One aspartate stands out on this face of the target: an acidic side chain on a loop, with two leucines just before it and greasy strand residues close by. A binder has to satisfy that charge and cover the hydrophobic surface around it. The target is a bacterial cytidine deaminase, and the binder is a nanobody (VHH). Everything said here about structure or outcome comes from a model's prediction, not from a bench measurement.

Target sequence: MKKEFTFSYEHHSSKEELSAAQQKAVSASEEALTKAYAPYSKFKVGAALLLEDNTIILGSNQENKAYPSGLCAERVALFSYGAQKSEHKIKTLAICGDGDLLKDGDIFSPCGGCRQAMAEYTDIQGEPFEIIIKNGDGSFMIFDGIHQLLPFIFGSK

Starting nanobody: QVQLQESGGGLVQTGGSLRLSCKASGRTSRIYAMAWSRQAPGKQREFVASITIRDGITYYSGSVKGRFTVSRDNAKETVYLQMNDLKPEDSAVYYCAAAERIPIPSGAIIRFYWGRGTQVTVSS

Backbone model:
């Protein structure tokens, strides 16, 4: 069966164009990125959950020599949130990546496992949370929930 | 490297139709989606339509939905844009784009390649 979709997203050229809450989440994800353990891929990812009470839960990718035993930044953050049994909903998940493969025009895309985890926590809380991804050129994309990252930016500079 | 070649542009009257083609060549094995964007003079480049290579899932901007159809021929590594019921506001340079998915342990990097464009002019 052929499927057709209409998408919308926000694109912002700099952190200063974001709301104060969004800036807090993005800055936290950048801090979390520095705590990544990525000796095998050399690609670091930081994630931050901003909750409704403005608390932050961080995640960074933690690689393992036995590849399946590693965990991505997004799931570190989401599973930590789940384990804390917080009564506050997730407002925002901010994600950033850094590594030689990420060029100025590139976008970092979460893996399938991370998208599945985002869907689970969306279902648990009964409403979507916003997702912010930092692009290779330092700009930001904002989505209202988990989305396939098809080429929404083909029309913007 | 991926190279993209658009063709099929031209002059057409309001209400008419055109079919654009975009052929991909080079290292295409990691291309997961192809798209069309357009840029009119003095305006920003805007998304028109896209299609995923493996599953054929299509996406359209609201301004063209119902009038334009994106499709693919994977054997020819070619994507098409059928443009029907053309309006003067559809006049633009139409660019083909390809998205390469570069896997990494924590997900993927999505990299874009752009063609040189083909002019579409819709006369009143």
């Amino acid at each position: 069966m052929k499927k057709e979709f209409t998408f919308s997203y926000e694109h912002h050229s700099s952190k200063e164009e974001l709301s104060a809450a969004q800036q807090k989440a993005v800055s936290a994800s950048e801090e979390a990125l520095t705590k990544a353990y990525a000796p095998y891929s050399k690609f670091k990812v930081g994630a931050a959950l901003l909750l409704e009470d403005n608390t932050i839960i961080l995640g960074s990718n933690q690689e393992n020599k036995a590849y399946p035993s590693g965990l991505c930044a997004e799931r570190v953050a989401l599973f930590s949130y789940g384990a804390q049994k917080s009564e506050h909903k997730i407002k925002t998940l901010a994600i950033c990546g850094d590594g030689d493969l990420l060029k100025d025009g590139d976008i970092f895309s979460p893996c399938g496992g991370c998208r599945q985890a985002m869907a689970e926590y969306t279902d648990i809380q009964g409403e979507p949370f916003e997702i912010i991804i930092k692009n290779g050129d330092g700009s930001f994309m904002i989505f209202d929930g988990i989305h396939q990252l098809l080429p929404f930016i083909f029309g913007s500079k | 490297q991926v190279q993209l070649q658009e063709s099929g542009g031209g002059l057409v009257q309001t209400g008419g139709s055109l079919r654009l083609s975009c052929k991909a060549s080079g290292r295409t094995s990691r291309i997961y989606a192809m798209a069309w964007s357009r840029q009119a003079p003095g305006k920003q480049r805007e998304f028109v339509a896209s299609i995923t290579i493996r599953d054929g899932i299509t996406y359209y901007s609201g301004s063209v939905k119902g009038r334009f159809t994106v499709s693919r021929d994977n054997a020819k590594e070619t994507v098409y844009l059928q443009m029907n019921d053309l309006k003067p506001e559809d006049s633009a340079v139409y660019y083909c784009a390809a998205a390469e998915r570069i896997p990494i342990p924590s997900g993927a990097i999505i990299r874009f390649y752009w063609g040189r464009g083909t002019q579409v002019t819709v006369s009143s």

Binder numbering simply runs along the chain shown. The aspartate is the target's D106, and the leucines are L101 and L102. In the starting model, the nanobody's third loop (CDR3) covers this patch, while its second loop (CDR2) lines up against the target strand holding K3 and F5. Each variant below changes the parent sequence, meaning the best design so far.

### F112V

F112 sits near the end of CDR3, where its ring packs against the target's I107, I153 and F154. The swap to valine keeps the side chain hydrophobic but makes it much smaller.

Per the model, F112V probably leaves recognition of the target intact, so the parent sequence stays as it is. V112 only grazes I153. The rest of the interface presumably makes up for the lost ring contacts.

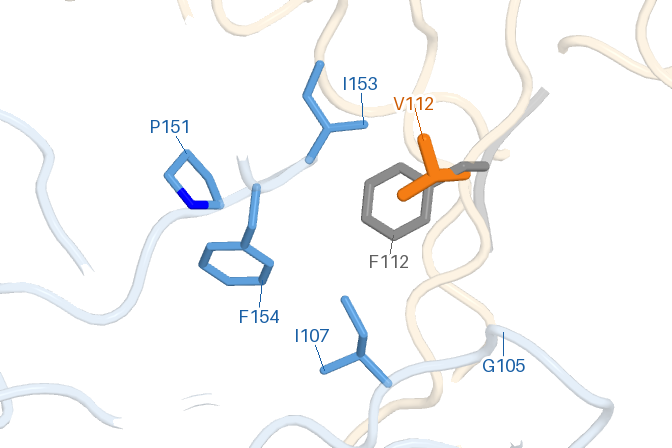
Close-up of F112V, with the old side chain in gray, the new one in orange and target residues including I107, I153 and F154 in blue. Dashes in these pictures mark polar contacts in a single prediction; only those that persist from model to model count as bonds in the text.

### A108L/I109N/I110M/R111H

This variant changes four neighbours in CDR3. A108 pairs backbone to backbone with the target's S109, and I110 does the same with I107 while also packing on S109. I109 packs on F43, L101, L102 and D106. R111 forms a salt bridge with D106, and its side chain also hydrogen-bonds to the backbone of L101.

Built from the parent sequence, this variant is predicted to be a far weaker binder, and it is not carried forward. The model finds no docked arrangement it trusts, so there are no new contacts to read. The four swaps can't be separated here, though losing both a greasy side chain at 109 and the arginine at 111 is a plausible part of the problem.

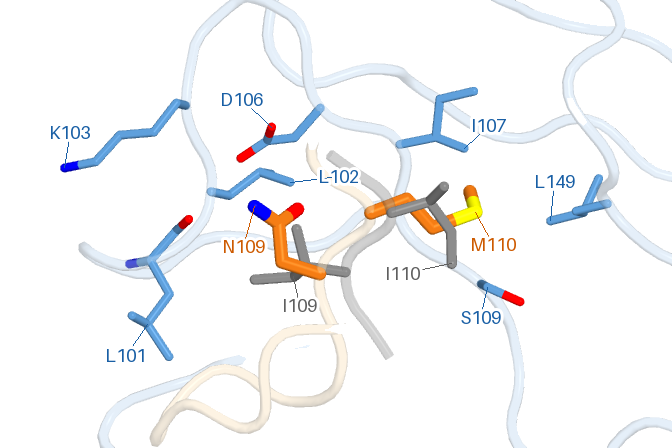
Close-up of I109N and I110M, laid onto the earlier design's pose, near the target's L101, L102, D106, I107 and S109.

### P105M

P105 is in the middle of CDR3 and packs on the target's S41 and Y67. Methionine is longer and more flexible.

Per the run, P105M appears to be neutral for predicted binding, and the parent sequence is unchanged. M105 keeps both contacts and adds one with E63. That extra reach probably adds little because a greasy side chain gains little from an acidic neighbour.

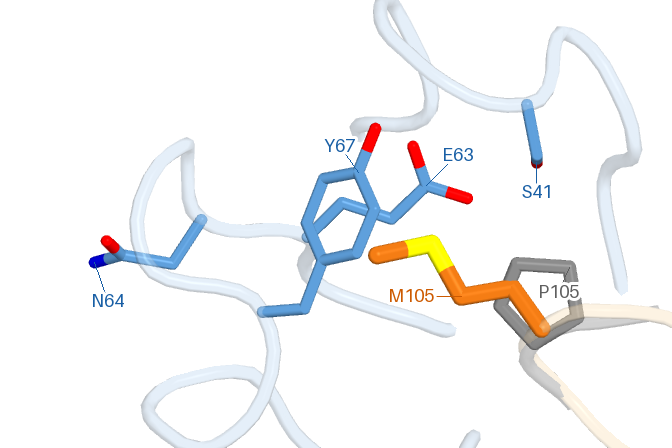
Close-up of P105M beside the target's S41, E63 and Y67.

### R111Y

Here the arginine is swapped by itself. R111 carries the salt bridge to the target's D106 and the side-chain hydrogen bond to the backbone of L101.

As far as binding the target goes, R111Y is predicted to be strongly detrimental, so R111 stays. The interface can no longer be placed with confidence. Tyrosine has no positive charge to offer D106, which is the likeliest reason.

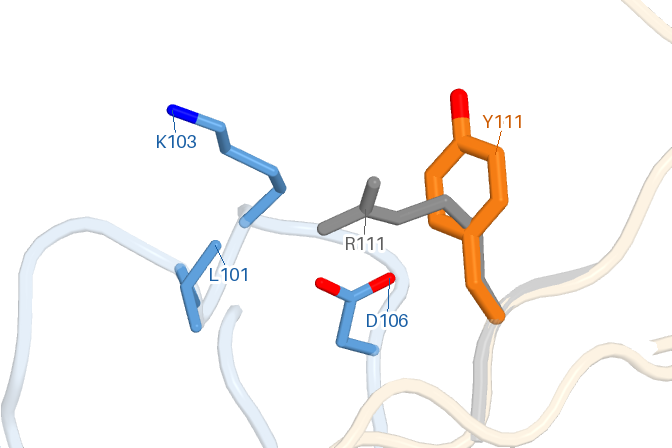
Close-up of R111Y, laid onto the earlier design's pose, near the target's L101, K103 and D106.

### A108S

A108 meets the target through its backbone, which pairs with that of S109. Serine is only slightly larger, but it is polar.

Our model suggests that A108S does not affect recognition of the target, and the parent sequence stands. S108 keeps the same backbone pairing, as might be expected when a small side chain replaces another small one.

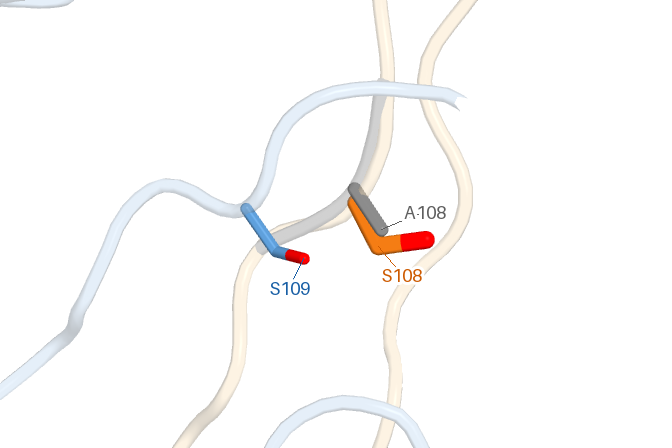
Close-up of A108S next to the target's S109.

### A35M/G56H/I109V/F112G

These four swaps are spread over three loops. A35, in CDR1, packs on the target's F154. G56, in CDR2, only brushes K2. I109 packs on F43, L101, L102 and D106, and F112 on I107, I153 and F154.

Bearing these substitutions, the binder is predicted to bind the target with unchanged strength, and none of them is carried forward. M35 still packs on F154, and V109 keeps all four of the old contacts. H56 touches nothing steadily, G112 just skims F154, and the binder's R45 picks up K157. Valine probably serves at 109 because it is still hydrophobic, though gains and losses could be cancelling out within the set.

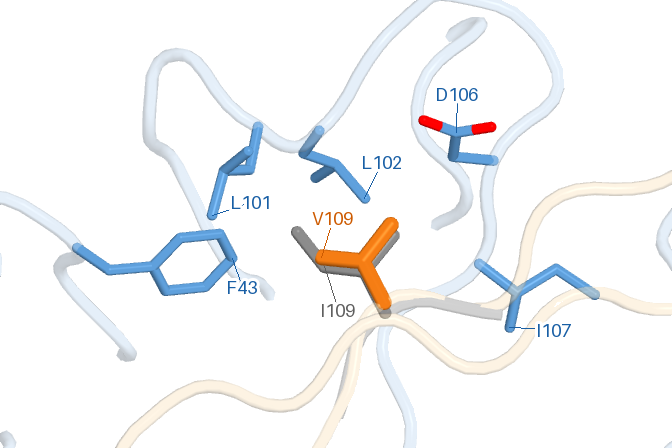
Close-up of I109V near the target's F43, L101, L102, D106 and I107.

### Y32L/Y59V

Y32, in CDR1, has no steady contact with the target. Y59, in CDR2, packs on F5, F7 and L150.

Per the model, Y32L/Y59V probably leaves recognition of the target intact, and the parent sequence stays. The binder shifts in its pose. L32 now packs on I153, V59 has little more than a brush with T6, I110 gains F152 and I109 loses F43. The new contacts may offset the lost ones, but the pair doesn't show what either swap does alone.

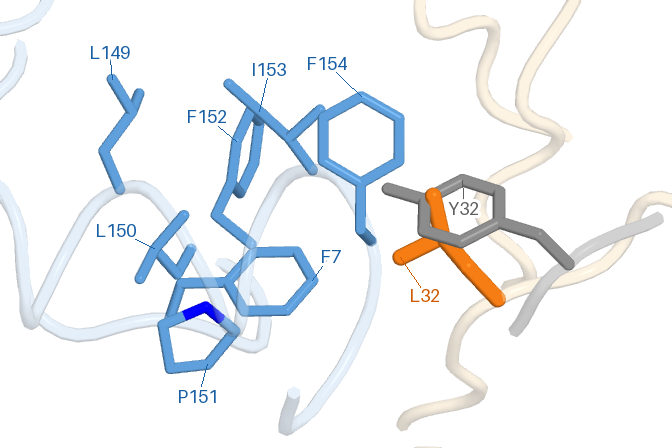
Close-up of Y32L near target residues including L150, F152, I153 and F154.

### I109T

I109 is swapped alone this time, away from its contacts with the target's F43, L101, L102 and D106. Threonine is close to valine in size but carries a hydroxyl.

The I109T variant, built from the parent sequence, is predicted to be a far weaker binder, so I109 stays. No reliable pose comes out of the model. Since valine is tolerated here in a combined variant, polarity looks like a more likely culprit than lost size.

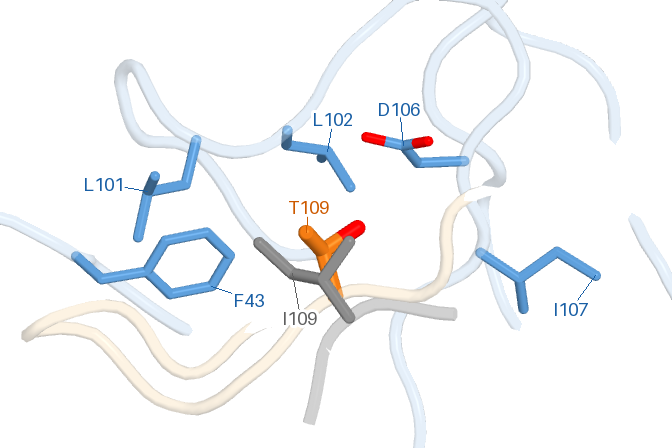
Close-up of I109T, laid onto the earlier design's pose, near the target's F43, L101, L102 and D106.

### T58W/I110D

T58, in CDR2, pairs through its backbone with K3 and F5 of the target, and its side chain hydrogen-bonds to the backbone of K3. I110 pairs through its backbone with I107 and packs on S109.

Per the run, T58W/I110D appears to compromise predicted binding severely, and the parent sequence is kept. The model is unsure where this binder sits. A charged aspartate beside I107 is an unpromising fit, but the bulky tryptophan could be just as responsible.

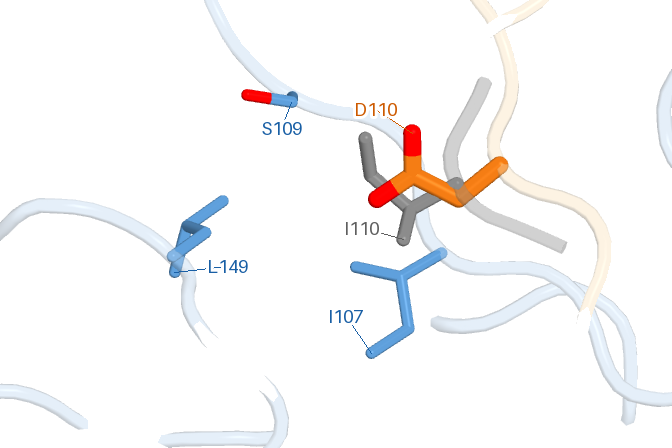
Close-up of I110D, laid onto the earlier design's pose, near the target's I107, S109 and L149.

### I110Y

The same CDR3 position now takes a large aromatic residue. I110 starts from its backbone pairing with the target's I107 and its packing on S109.

As far as binding the target goes, I110Y is predicted to be neutral, and the parent sequence doesn't change. Y110 keeps both contacts. The pose moves, with S106 gaining a backbone pairing to C111 while I57 and Y59 let go of F5. Those changes plausibly balance.

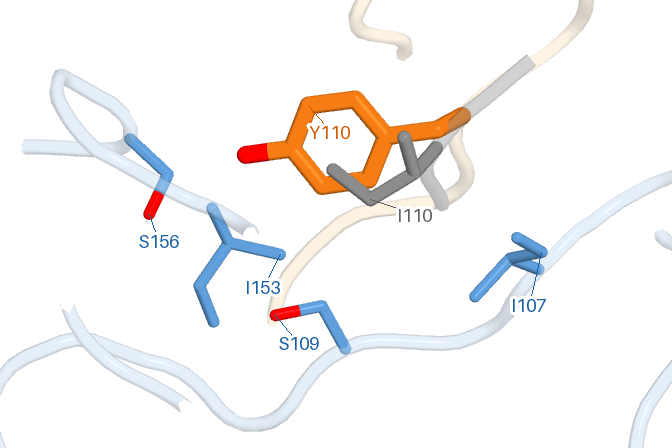
Close-up of I110Y near the target's I107, S109, I153 and S156.

### T58F/I109E

T58 again starts with its backbone pairing to K3 and F5 and its side-chain hydrogen bond to the backbone of K3. I109 starts packed on F43, L101, L102 and D106.

Our model suggests that T58F/I109E severely hinders recognition of the target, so both original residues stay. The predicted complex is too uncertain to give contacts. A glutamate at 109 would put a second negative charge near D106, a likely source of trouble, though T58F can't be cleared.

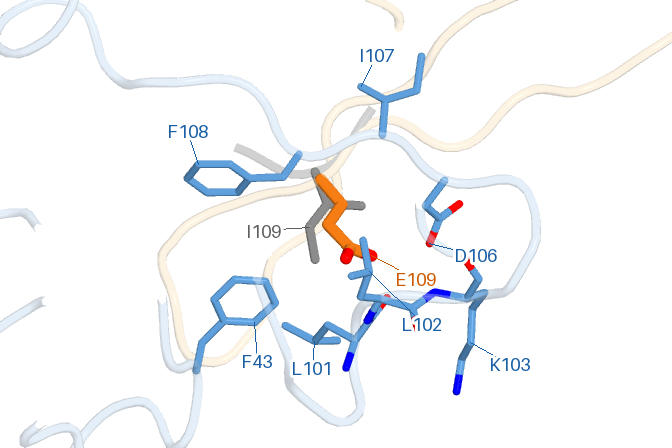
Close-up of I109E, laid onto the earlier design's pose, near the target's F43, L101, L102 and D106.

### S106I

S106, in CDR3, lies lightly against the target's F43, V45, F108, S109, P110 and C111. Isoleucine is bigger and greasy.

Bearing S106I, the binder is predicted to bind the target less strongly, and S106 is retained. I106 does pack on F43, V45 and F108, but the whole pose shifts. The added bulk may cost more through that shift than it earns in contact.

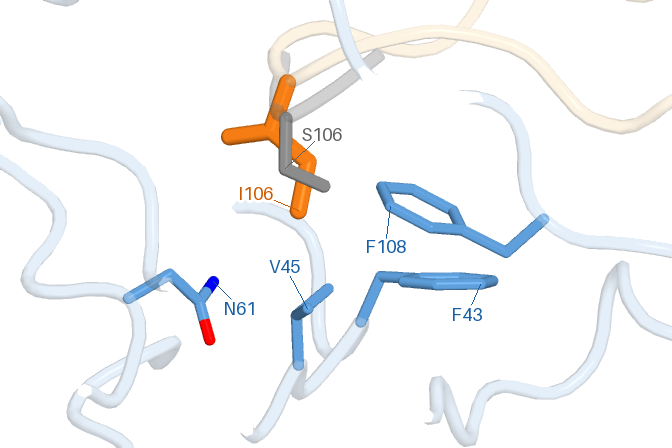
Close-up of S106I near the target's F43, V45 and F108.

### I109L/F112K

I109 packs on F43, L101, L102 and D106 of the target, and F112 on I107, I153 and F154. This variant makes one conservative swap and one that adds a positive charge.

Per the model, I109L/F112K probably impairs recognition of the target, and neither swap is carried forward. L109 keeps its contacts and adds F108. K112's side chain hydrogen-bonds to the backbone of K157. A33 and S50 gain F154 and S106 gains C72, but I57 loses F5 and R111 no longer packs on D106. Placing a lysine near the target's own K157 may be part of the cost, though the two swaps aren't separated.

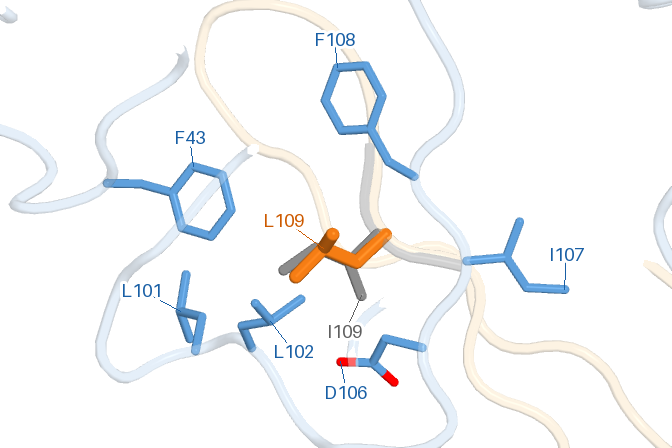
Close-up of I109L near the target's F43, L101, L102, D106 and F108.

### A99V

A99, early in CDR3, only skims the target's F154. Valine is a little larger and more hydrophobic.

The A99V variant, built from the parent sequence, is predicted to be the stronger binder, and it becomes the new parent sequence. V99 packs on F152 and R101 gains G155, while I109 gives up L101. The extra hydrophobic bulk against F152 is a reasonable explanation.

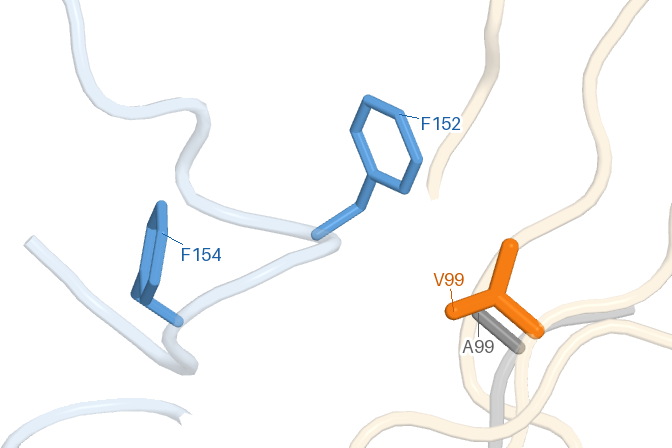
Close-up of A99V near the target's F152 and F154.

### R101Q/S106P

With V99 in place, R101 packs on the target's G155 but also lies near R115, another positive charge. S106 packs on F108.

Per the run, R101Q/S106P appears to compromise predicted binding, so the A99V parent stays. Q101 only brushes I153 and F154, while P106 packs on V45 and F108. I57, I109 and F112 gain contacts with S156, L101 and F152 respectively, but A33 and S50 lose F152 and Y59 loses L150. This pair alone can't say which swap matters.

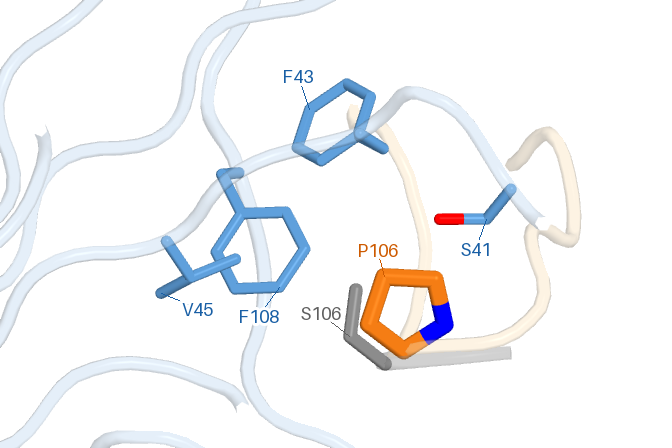
Close-up of S106P near the target's S41, F43, V45 and F108.

### R101Q

This variant makes the glutamine swap alone, with R101 again starting packed on G155 and close to the target's R115.

As far as binding the target goes, R101Q is predicted to be detrimental, and R101 stays. Q101 barely reaches F154. I109, I110 and F112 gain L101, I107 and F152, while Y32, A33 and S50 all lose F152. Removing the like charge near R115 evidently doesn't pay here, perhaps because the shorter glutamine gives up the contact with G155.

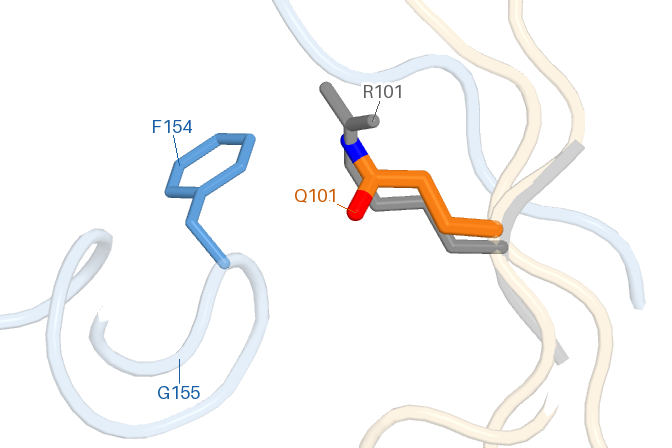
Close-up of R101Q near the target's F154 and G155.

### G56D/T58L/I104F/S106P

G56 has no steady contact. T58 has its backbone pairing with K3 and F5 and its side-chain hydrogen bond to the backbone of K3. I104 packs on the target's F43 and F108, and S106 on F108.

Our model suggests that G56D/T58L/I104F/S106P enhances recognition of the target, and all four swaps join A99V in the new parent sequence. L58 keeps the backbone pairing and packs on E4, F104 adds L101, and P106 packs on S41, F43 and F108. I109 regains L101, P105 drops S41, and D56 still touches nothing steadily. More hydrophobic surface in CDR3 is a plausible contributor, but the credit belongs to the set.

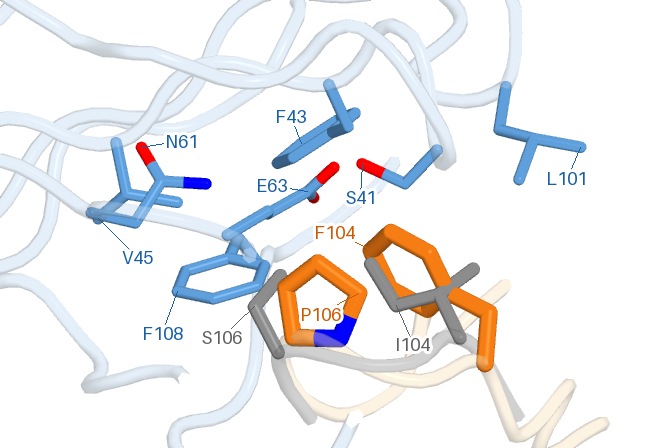
Close-up of I104F and S106P near target residues including S41, F43, L101 and F108.

### I31T/P103E

I31, in CDR1, and P103, in CDR3, both lack a steady contact with the target. One swap trades a greasy residue for a polar one, and the other introduces a negative charge.

Bearing I31T/P103E, the binder is predicted to bind the target more strongly, and both swaps are carried forward. Neither new residue makes a steady contact, and Y32, A33 and S50 lose F152. The contacts don't explain this gain.

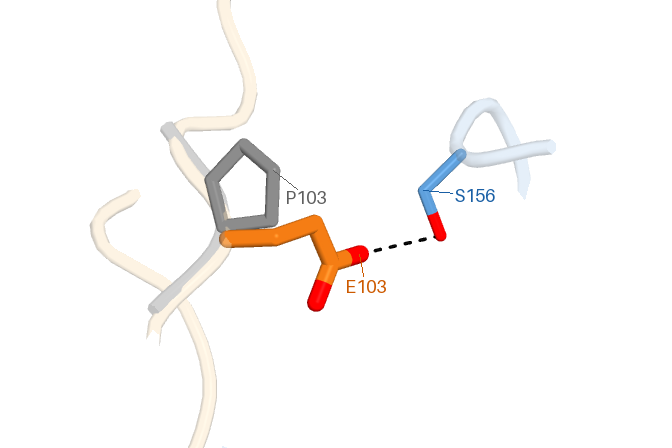
Close-up of P103E near the target's S156.

### The best design

The last variant is the overall best, with I31T, G56D, T58L, A99V, P103E, I104F and S106P relative to the start. It is predicted to bind far better than the starting design, in a confidently modelled interface. R111 still holds D106, and R101's side chain now hydrogen-bonds to the backbone of F152.

Final nanobody: QVQLQESGGGLVQTGGSLRLSCKASGRTSRTYAMAWSRQAPGKQREFVASITIRDDILYYSGSVKGRFTVSRDNAKETVYLQMNDLKPEDSAVYYCAAVERIEFPPGAIIRFYWGRGTQVTVSS

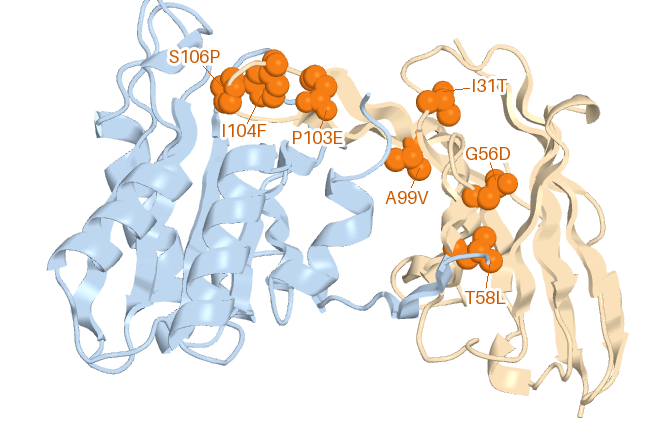
The whole final complex, with the target in pale blue, the binder in pale orange and the side chains that differ from the start as orange spheres.

### What this target wants from a binder

The predictions favor a positive charge facing D106. Arginine at 111 does that job, and tyrosine alone loses it. Beside it, position 109 wants a hydrophobic side chain against F43, L101 and L102. Isoleucine works and valine is tolerated in a set, while threonine alone fares very badly. Leucine appears only in a weaker pair, so it remains open.

Positions 108 and 110 contribute backbone pairing. Serine is fine at 108 and tyrosine at 110, whereas aspartate at 110 is suspect but untested alone. At 58, leucine belongs to a successful set, while tryptophan and phenylalanine appear only in failing pairs.

Valine at 99 and arginine at 101 are both favored by single swaps. Phenylalanine at 104 and proline at 106 look promising as part of a set, but isoleucine at 106 is unfavorable. Position 112 tolerates a smaller valine, so its ring isn't essential.

What to avoid, then, is losing the arginine at 111 or putting polar or acidic groups at 109. And a new contact isn't a gain in itself: S106I adds packing and is still predicted to bind less well.